Comparing antibody variants against a ribonuclease R winged-helix protein

The target is a ribonuclease R winged-helix domain-containing protein from Halobacteria.

Target sequence, possibly a single domain of the protein: MRKRANWMNEKDDIILELLQETGLALPVTPIHENLRLQGYDFTRRTVRRRLKRLESHGLVNSLLGEKGYYQISDIGEAYLIGDLDVSKLDSSEDSS

Starting antibody Fv, numbered sequentially along its heavy (H:) and light (L:) chains: VH: QITLKESGPTLVKPTQTLTLTCTFSGFSLTTKGFLLSWIRQPPGKALEWLASIHPKDGKFYNPSLKSRLTVTKDTSKNQVVLTMTNMDPVDTATYYCARIIYIFSIYWGQGTLVTVSS VL: DIQMTQSPSSLSTSVGDRVTITCRASQDISIYLAWYQQKPGKAPKLLIYDATSLQSGVASRFSGSGSGTDFTFTISSLQPEDVATYFCQQYVTLPFTFGQGTKLEIK

Predicted complex (target, then binder):
């Protein structure tokens, strides 16, 4: 069973599930628009903020350098299926 | 070097089932971060995405054609197979296998023309 | 589905001329539009993504502009090797869709 780290919320699950389902690296706006079509009402700014947080904890990768294309990582996939030791996510947070 | 090559029949009769194979090299289906996709182009017309397969067995189909399409993979042979049922002359097109990284089709096969006629 | 409409459908012009091709989306796609070049008998090649960003290794005479629903692709000075069909692709919503293409020829 999937277990969120203390900094995560349900929006992170929704974003990761879209990225896993498509298998693509997507910019913020396409992610936001596809979620909006599914009936989710959180903003593009919120999507960008969550993606940055997910990236800092290794659940997504940013591709094409500065262009902000995001793809689910192996860690993110493990999180979704419940195979992730969530203490690693908290440890990444604590590395600062 | 990354290559992709489409193979299969070039002539199919109406109502028959088309089976195309994409054989690739220079990467493995266990490599994360891409989709292998089938895209077709009727003569003089727009490209049309047909289906994609993710290395973890996620399969995605163009909704307008979903009932006719099946995509499968064989990891040991570096192959992806497209099956399209009930072929019609309007399905005459060049069929491409492509590796999509991000949302762009960066690596394409040479394409194979499939003609559907009696 | 988001429809992509290109104009013109074909264009014949001279080496050295400026070429302009337009693409219109049926709804707002922000900047998320790519331009491809396809030479006869060959697979498409990505030239421009995110409306204006030049793909690595692509000549600087190619450019793109626009946002929202109206986009323009430009070749500043046509070269003989630019004879091809050019088409756009939107990638805001699934399914990602392509324009019908513009065939470019030299007089």
């Amino acid at each position: 069973m999937r277990k969120r780290a203390n900094w995560m919320n349900e929006k992170d699950d929704i974003i990761l599930e879209l990225l896993q389902e498509t298998g693509l690296a997507l910019p913020v706006t396409p992610i936001h628009e596809n979620l909006r079509l599914q009936g989710y009402d959180f903003t593009r700014r919120t999507v960008r903020r969550r993606l940055k947080r997910l990236e800092s904890h290794g659940l997504v990768n940013s591709l094409l350098g500065e262009k902000g294309y995001y793809q689910i990582s192996d860690i993110g996939e493990a999180y979704l299926i419940g195979d992730l030791d969530v203490s690693k996510l908290d440890s990444s947070e604590d590395s600062s | 070097q990354i290559t992709l090559k489409e193979s299969g029949p070039t002539l199919v009769k109406p109502t028959q089932t088309l089976t195309l194979t994409c054989t690739f090299s220079g990467f493995s289906l266990t490599t994360k971060g891409f989709l292998l996709s089938w895209i077709r182009q009727p003569p003089g017309k727009a490209l049309e995405w047909l289906a994609s397969i993710h290395p973890k067995d996620g399969k995605f189909y163009n909704p307008s054609l979903k009932s006719r399409l099946t995509v499968t993979k064989d990891t040991s042979k570096n192959q992806v197979v497209l099956t399209m049922t009930n072929m019609d002359p309007v399905d005459t097109a060049t069929y491409y296998c492509a590796r999509i990284i991000y949302i762009f089709s960066i690596y394409w096969g040479q394409g194979t023309l499939v003609t559907v006629s009696s | 589905d988001i429809q992509m409409t290109q104009s013109p459908s074909s264009l014949s012009t001279s080496v050295g001329d400026r070429v302009t091709i337009t693409c219109r989306a049926s709804q707002d796609i922000s900047i998320y539009l790519a331009w491809y070049q396809q030479k006869p008998g060959k697979a498409p090649k990505l030239l421009i993504y995110d409306a204006t960003s030049l793909q690595s290794g692509v000549a600087s005479r190619f450019s793109g502009s626009g946002s929202g629903t109206d986009f323009t692709f430009t070749i500043s000075s046509l070269q003989p090797e630019d004879v091809a069909t050019y088409f756009c692709q939107q990638y805001v919503t699934l399914p990602f869709t392509f324009g019908q293409g513009t065939k470019l020829e030299i007089k």

All structures and binding outcomes here are predictions, with no measured affinities behind them.

Problem: With the starting design as the parent, what does L:Phe96Leu in CDR-L3 do?

Solution: The mutant is predicted to bind worse. The parent's phenylalanine rests against target Leu24, and leucine, though still hydrophobic, may fill that space less well. The mutant cannot be placed reliably on the target, so this reason is an inference.

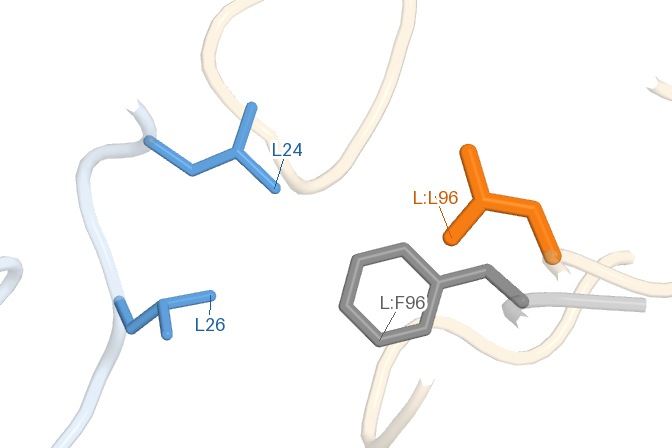
L:Phe96Leu is overlaid on the parent's pose, with the old side chain in gray, the new one in orange, and target Leu24 and Leu26 in blue. Only one of the repeated predictions is pictured each time, with dashes for its possible hydrogen bonds; the discussion ignores those that don't recur across predictions.

Problem: How does L:Asp50Phe, which puts an aromatic ring in CDR-L2, compare with the parent?

Solution: It ranks worse. The aspartate lies against target Tyr69 and forms a hydrogen bond with it. The new contacts are uncertain, but a phenylalanine side chain cannot make that bond, which plausibly contributes to the loss.

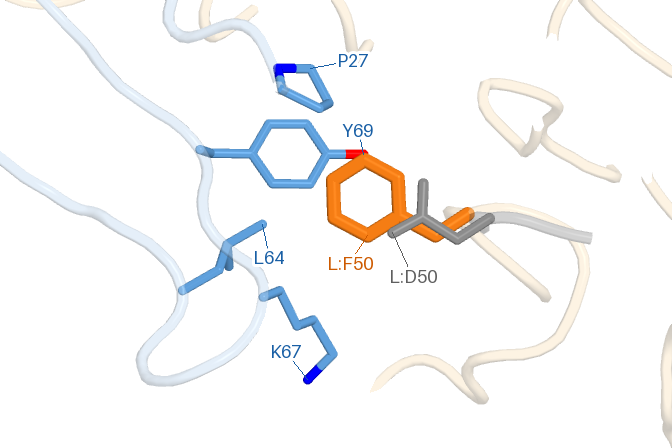
L:Asp50Phe is overlaid on the parent's pose near target Pro27, Leu64, Lys67 and Tyr69.

Problem: What follows from L:Val92Pro in CDR-L3?

Solution: Predicted binding is reduced. The valine touches target Glu33, and its backbone hydrogen-bonds to target Asn34. Proline restricts backbone geometry and could pull the loop out of line, although the mutant has no dependable binding model to confirm this.

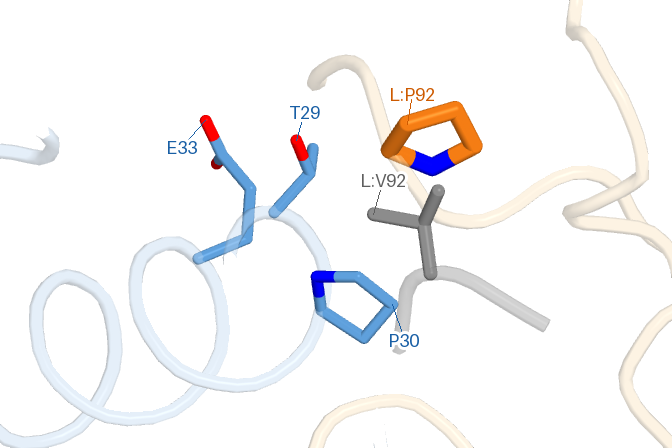
L:Val92Pro is shown with target Thr29, Pro30 and Glu33.

Problem: How does an acidic residue at the same position, L:Val92Glu, fare?

Solution: The mutant underperforms the parent in silico, and its placement is unresolved. Where valine offers a small nonpolar surface to target Glu33, glutamate would bring a like charge that may be repelled.

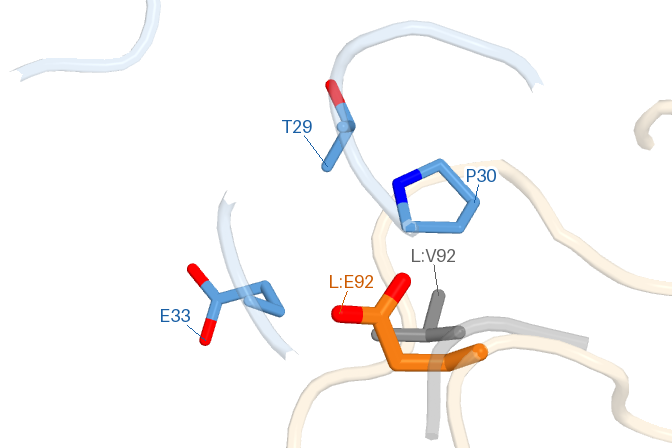
L:Val92Glu is superimposed on the parent's pose beside target Thr29, Pro30 and Glu33.

Problem: What about L:Val92Arg/L:Leu94Thr, with both mutations in CDR-L3?

Solution: This mutant is expected to be a weaker binder. In the parent, both positions hydrogen-bond to target Asn34 through the backbone. Arginine might seem a natural partner for target Glu33, but no trustworthy complex emerges. Loop shape may matter more here than charge, though either mutation could be responsible.

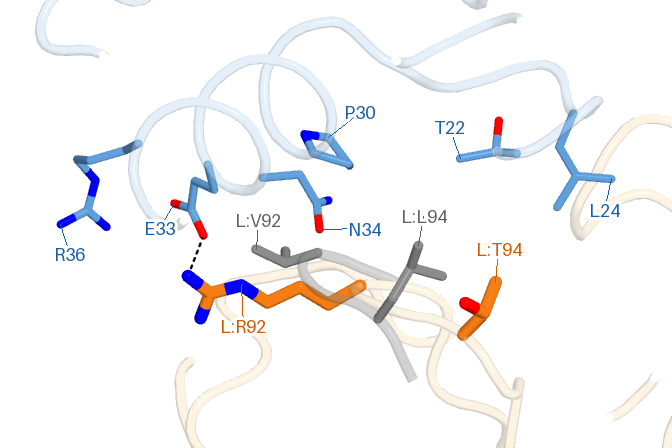
L:Val92Arg/L:Leu94Thr is shown with target Thr22, Leu24, Pro30, Glu33, Asn34 and Arg36.

Problem: How does H:Lys32Tyr/L:Leu94His, spanning CDR-H1 and CDR-L3, rank?

Solution: It ranks worse. Tyrosine cannot reproduce the lysine's salt bridge to target Glu77 or complement the charge of neighboring target Asp74. Histidine puts a polar ring on a residue whose backbone bonds to target Asn34. The mutant's contacts are unclear, and the two effects cannot be separated.

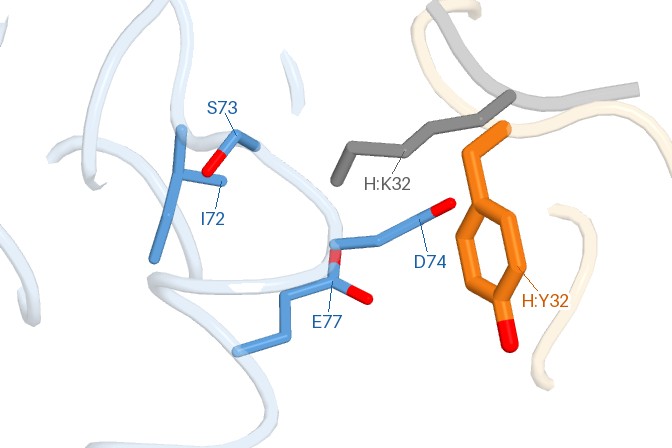
H:Lys32Tyr is overlaid on the parent's pose near target Ile72, Ser73, Asp74 and Glu77.

Problem: What happens when H:Ile100Phe enlarges a side chain in CDR-H3?

Solution: Predicted binding is essentially unchanged. The isoleucine only grazes target Leu24, and phenylalanine finds no consistent contact, so the extra bulk appears to add nothing. The starting design remains the parent.

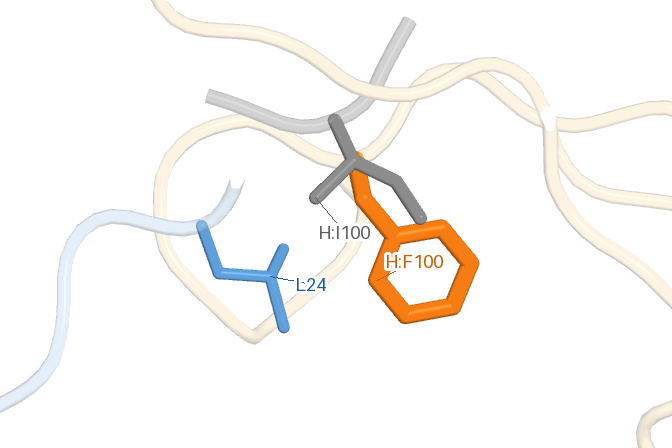
H:Ile100Phe is shown with target Leu24.

Problem: What is the effect of H:Phe60Lys/L:Tyr32Trp, in CDR-H2 and CDR-L1?

Solution: The pair is predicted to bind worse. H:Phe60 lies against target Glu21 and Thr22, while L:Tyr32 covers target Pro27, Thr29 and Pro30. Lysine gives up a flat ring, and tryptophan may be too large for the proline-rich patch. Neither idea can be checked, since the mutations come together and the binding geometry is uncertain.

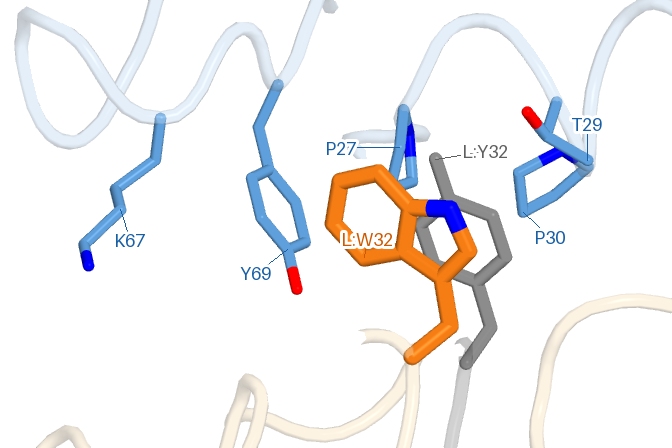
L:Tyr32Trp is shown with target Pro27, Thr29, Pro30, Lys67 and Tyr69.

Problem: How does H:Phe60Tyr/L:Tyr49His, exchanging rings in CDR-H2 and the light-chain framework, perform?

Solution: It probably underperforms in silico. Tyrosine adds a hydroxyl to the ring that meets target Glu21 and Thr22, and histidine shrinks the ring that meets target Lys67. Either could disturb the fit, but there is no reliable model of the complex to show how.

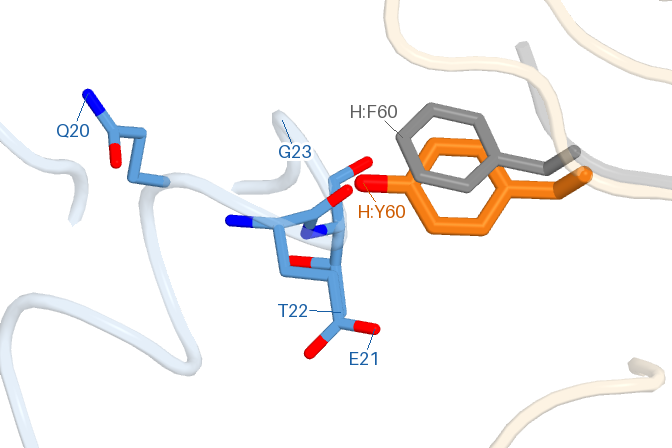
H:Phe60Tyr is superimposed on the parent's pose beside target Gln20, Glu21, Thr22 and Gly23.

Problem: What does H:Phe104Ile do in CDR-H3?

Solution: Predicted binding is probably reduced. The phenylalanine leans on target Tyr69, and a branched aliphatic side chain may match that ring less well. Where the isoleucine would sit remains unsettled.

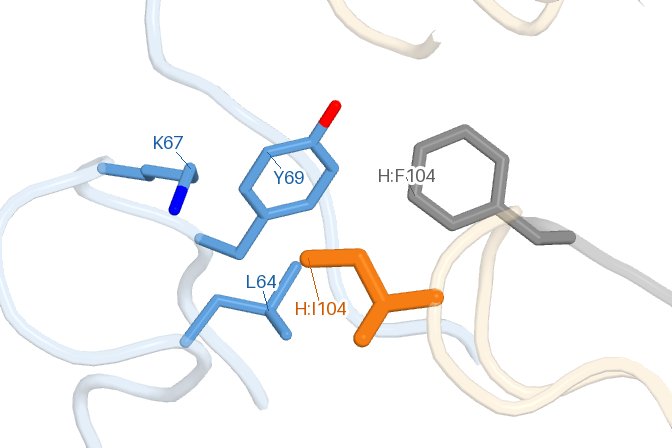
H:Phe104Ile is overlaid on the parent's pose near target Leu64, Lys67 and Tyr69.

Problem: Where does L:Asp50Pro in CDR-L2 rank?

Solution: It ranks worse than the parent and yields no convincing bound arrangement. Like phenylalanine, proline lacks the side-chain group that hydrogen-bonds to target Tyr69, so both results suggest that this polar contact matters.

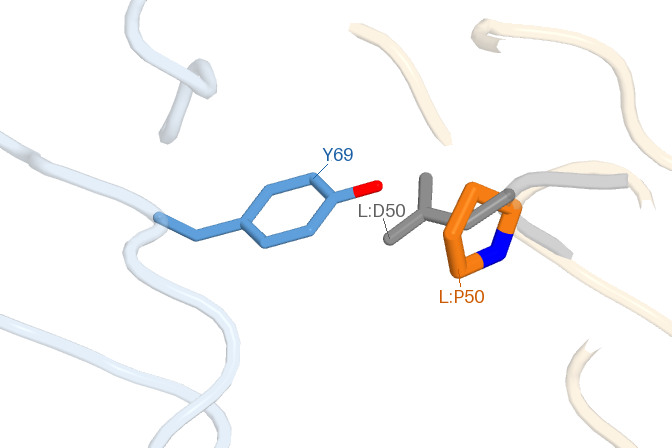
L:Asp50Pro is superimposed on the parent's pose beside target Tyr69.

Problem: What comes of H:Tyr102Ile/L:Asp50Trp, in CDR-H3 and CDR-L2?

Solution: A weaker binder is expected. H:Tyr102 nestles among target Ala25, Leu63, Leu64 and Tyr69, a largely nonpolar surface that isoleucine may cover less fully. Tryptophan removes the carboxylate that bonds to target Tyr69. The new contacts cannot be assigned, and each mutation's share of the loss is unknown.

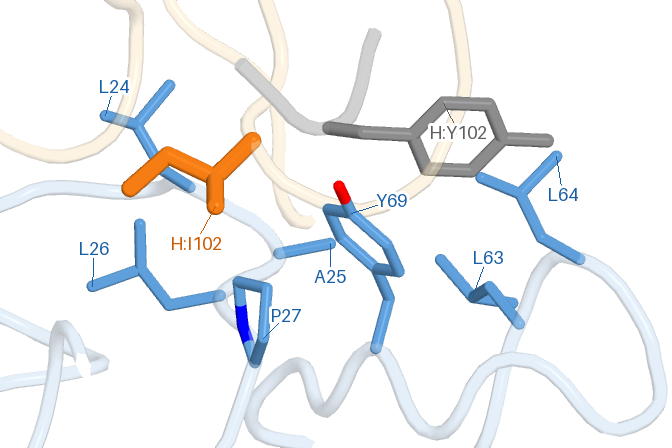
H:Tyr102Ile is overlaid on the parent's pose among target residues including Ala25, Leu63, Leu64 and Tyr69.

Problem: How does H:Pro55Tyr in CDR-H2 fare?

Solution: It is predicted to bind far better and becomes the parent. Proline makes no lasting contact, whereas tyrosine reaches target Glu77, lies against it and hydrogen-bonds to it. A long side chain tipped with a hydroxyl suits a carboxylate, and removing proline may also let the loop adjust. Nearby, H:His54 gains a hydrogen bond to the backbone of target Gln20 and H:Phe60 meets target Leu24, while H:Ile103 loses touch with target Tyr69.

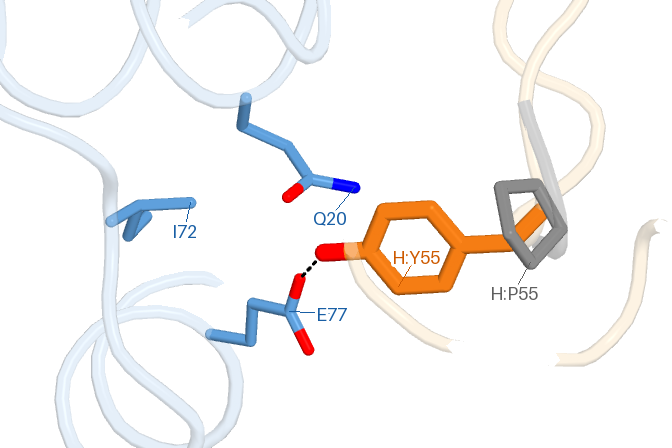
H:Pro55Tyr is shown with target Gln20, Ile72 and Glu77.

Problem: With H:Tyr55 in place, what does the adjacent mutation H:His54Asn do?

Solution: The mutant ranks far worse and is set aside. The histidine hydrogen-bonds to the backbone of target Gln20 and Glu21 and sits against target Gly23. Asparagine is also polar, but its geometry may not suit this stretch of backbone. The modelled complex is too uncertain to say more.

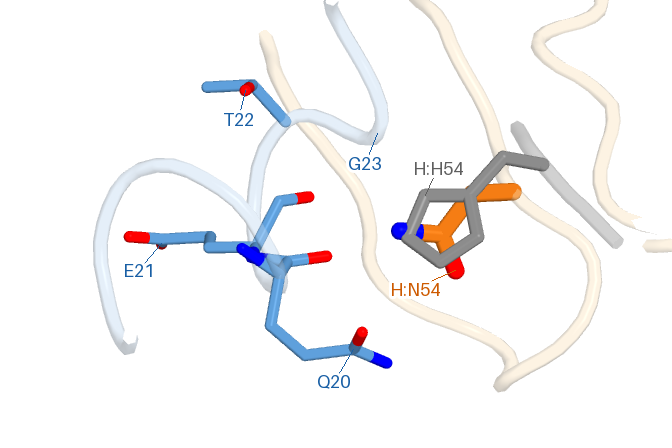
H:His54Asn is overlaid on the parent's pose near target Gln20, Glu21, Thr22 and Gly23.

Problem: What is the effect of L:Pro95Ser in CDR-L3?

Solution: Predicted binding is improved, and the mutation joins H:Pro55Tyr in the parent. Neither proline nor serine touches the target consistently. Elsewhere, H:His54 gains contact with target Thr22, while L:Val92 loses contact with target Glu33 and L:Phe96 with target Leu24. These shifts do not explain the gain, which may come indirectly from altered loop flexibility.

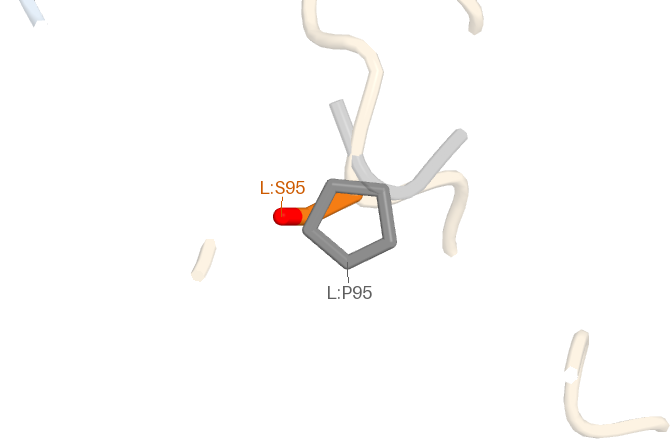
L:Pro95Ser is shown with no target residue near enough to draw.

Problem: How does H:His54Ser/H:Ile103Pro, in CDR-H2 and CDR-H3, compare with this parent?

Solution: It outperforms the parent in silico, and both mutations are kept. Serine retains the hydrogen bond to the backbone of target Glu21 and the contact with Thr22, but gives up the histidine's interactions with target Gln20 and Gly23. Proline rests on target Leu64 and Tyr69, a good match for its nonpolar ring, whereas isoleucine meets target Leu26.

The surroundings shift too. H:Lys32 now touches target Gly23, H:Gly33 forms a backbone-to-backbone hydrogen bond with that glycine, and H:Leu35 reaches target Thr22. H:Phe60 parts from target Leu24, and H:Tyr102 loses its packing and backbone hydrogen bond with target Ala25. The small serine may let the heavy chain settle in a way that asparagine does not, but neither mutation is tested alone, so the credit belongs to the pair.

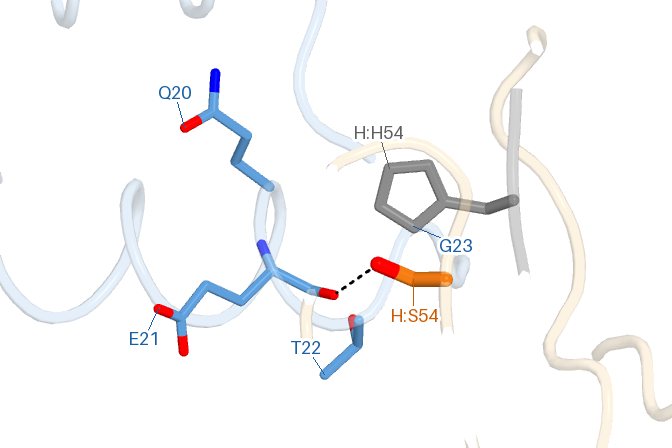
H:His54Ser is shown with target Gln20, Glu21, Thr22 and Gly23.

The best design of the series carries H:His54Ser/H:Pro55Tyr/H:Ile103Pro/L:Pro95Ser. It is predicted to bind far better than the starting design, and its interface is modelled with confidence.

Its sequence is: VH: QITLKESGPTLVKPTQTLTLTCTFSGFSLTTKGFLLSWIRQPPGKALEWLASISYKDGKFYNPSLKSRLTVTKDTSKNQVVLTMTNMDPVDTATYYCARIIYPFSIYWGQGTLVTVSS VL: DIQMTQSPSSLSTSVGDRVTITCRASQDISIYLAWYQQKPGKAPKLLIYDATSLQSGVASRFSGSGSGTDFTFTISSLQPEDVATYFCQQYVTLSFTFGQGTKLEIK

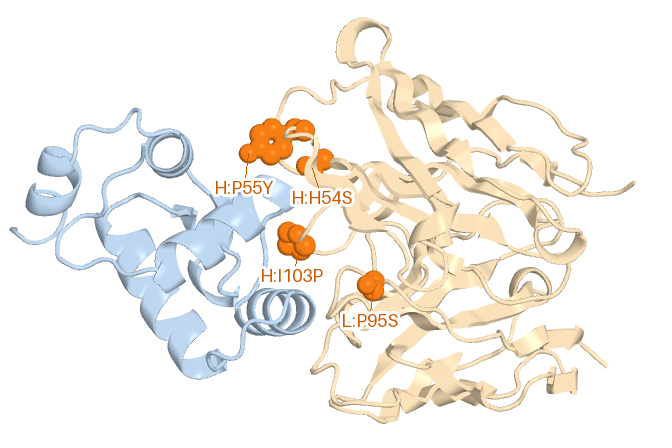
The whole final complex is shown with the target in pale blue, the binder in pale orange and the side chains that differ from the start as orange spheres.

What does this target want from a binder? At its acidic patch, Asp74 and Glu77, the predictions favor a positive charge and a hydrogen-bond donor with reach. H:Lys32 supplies the salt bridges, and H:Tyr55, the clearest gain from a single mutation, bonds to target Glu77. Along target Gln20 to Leu24, they favor hydrogen bonds to the backbone, made by H:Gly33 and H:Ser54, with nonpolar support from H:Leu35 and H:Phe60. The evidence for H:Ser54 holds only alongside H:Pro103.

Around target Leu26, Leu64 and Tyr69, the favored design presents the rings of H:Tyr102 and H:Pro103, with L:Asp50 as a polar partner for the target tyrosine. L:Tyr32 covers target Pro27 and Pro30. In CDR-L3, the predictions favor keeping L:Val92 and L:Leu94, whose backbones bond to target Asn34, and placing L:Ser95 next to them.

The predictions disfavor hydrophobic replacements for L:Asp50, proline or glutamate in place of L:Val92, asparagine at H:54, leucine in place of L:Phe96 and, probably, isoleucine in place of H:Phe104. The losses involving H:Lys32, H:Phe60, H:Tyr102, L:Tyr32 and L:Leu94 come only from paired mutations, so the case for keeping each of those residues is more tentative.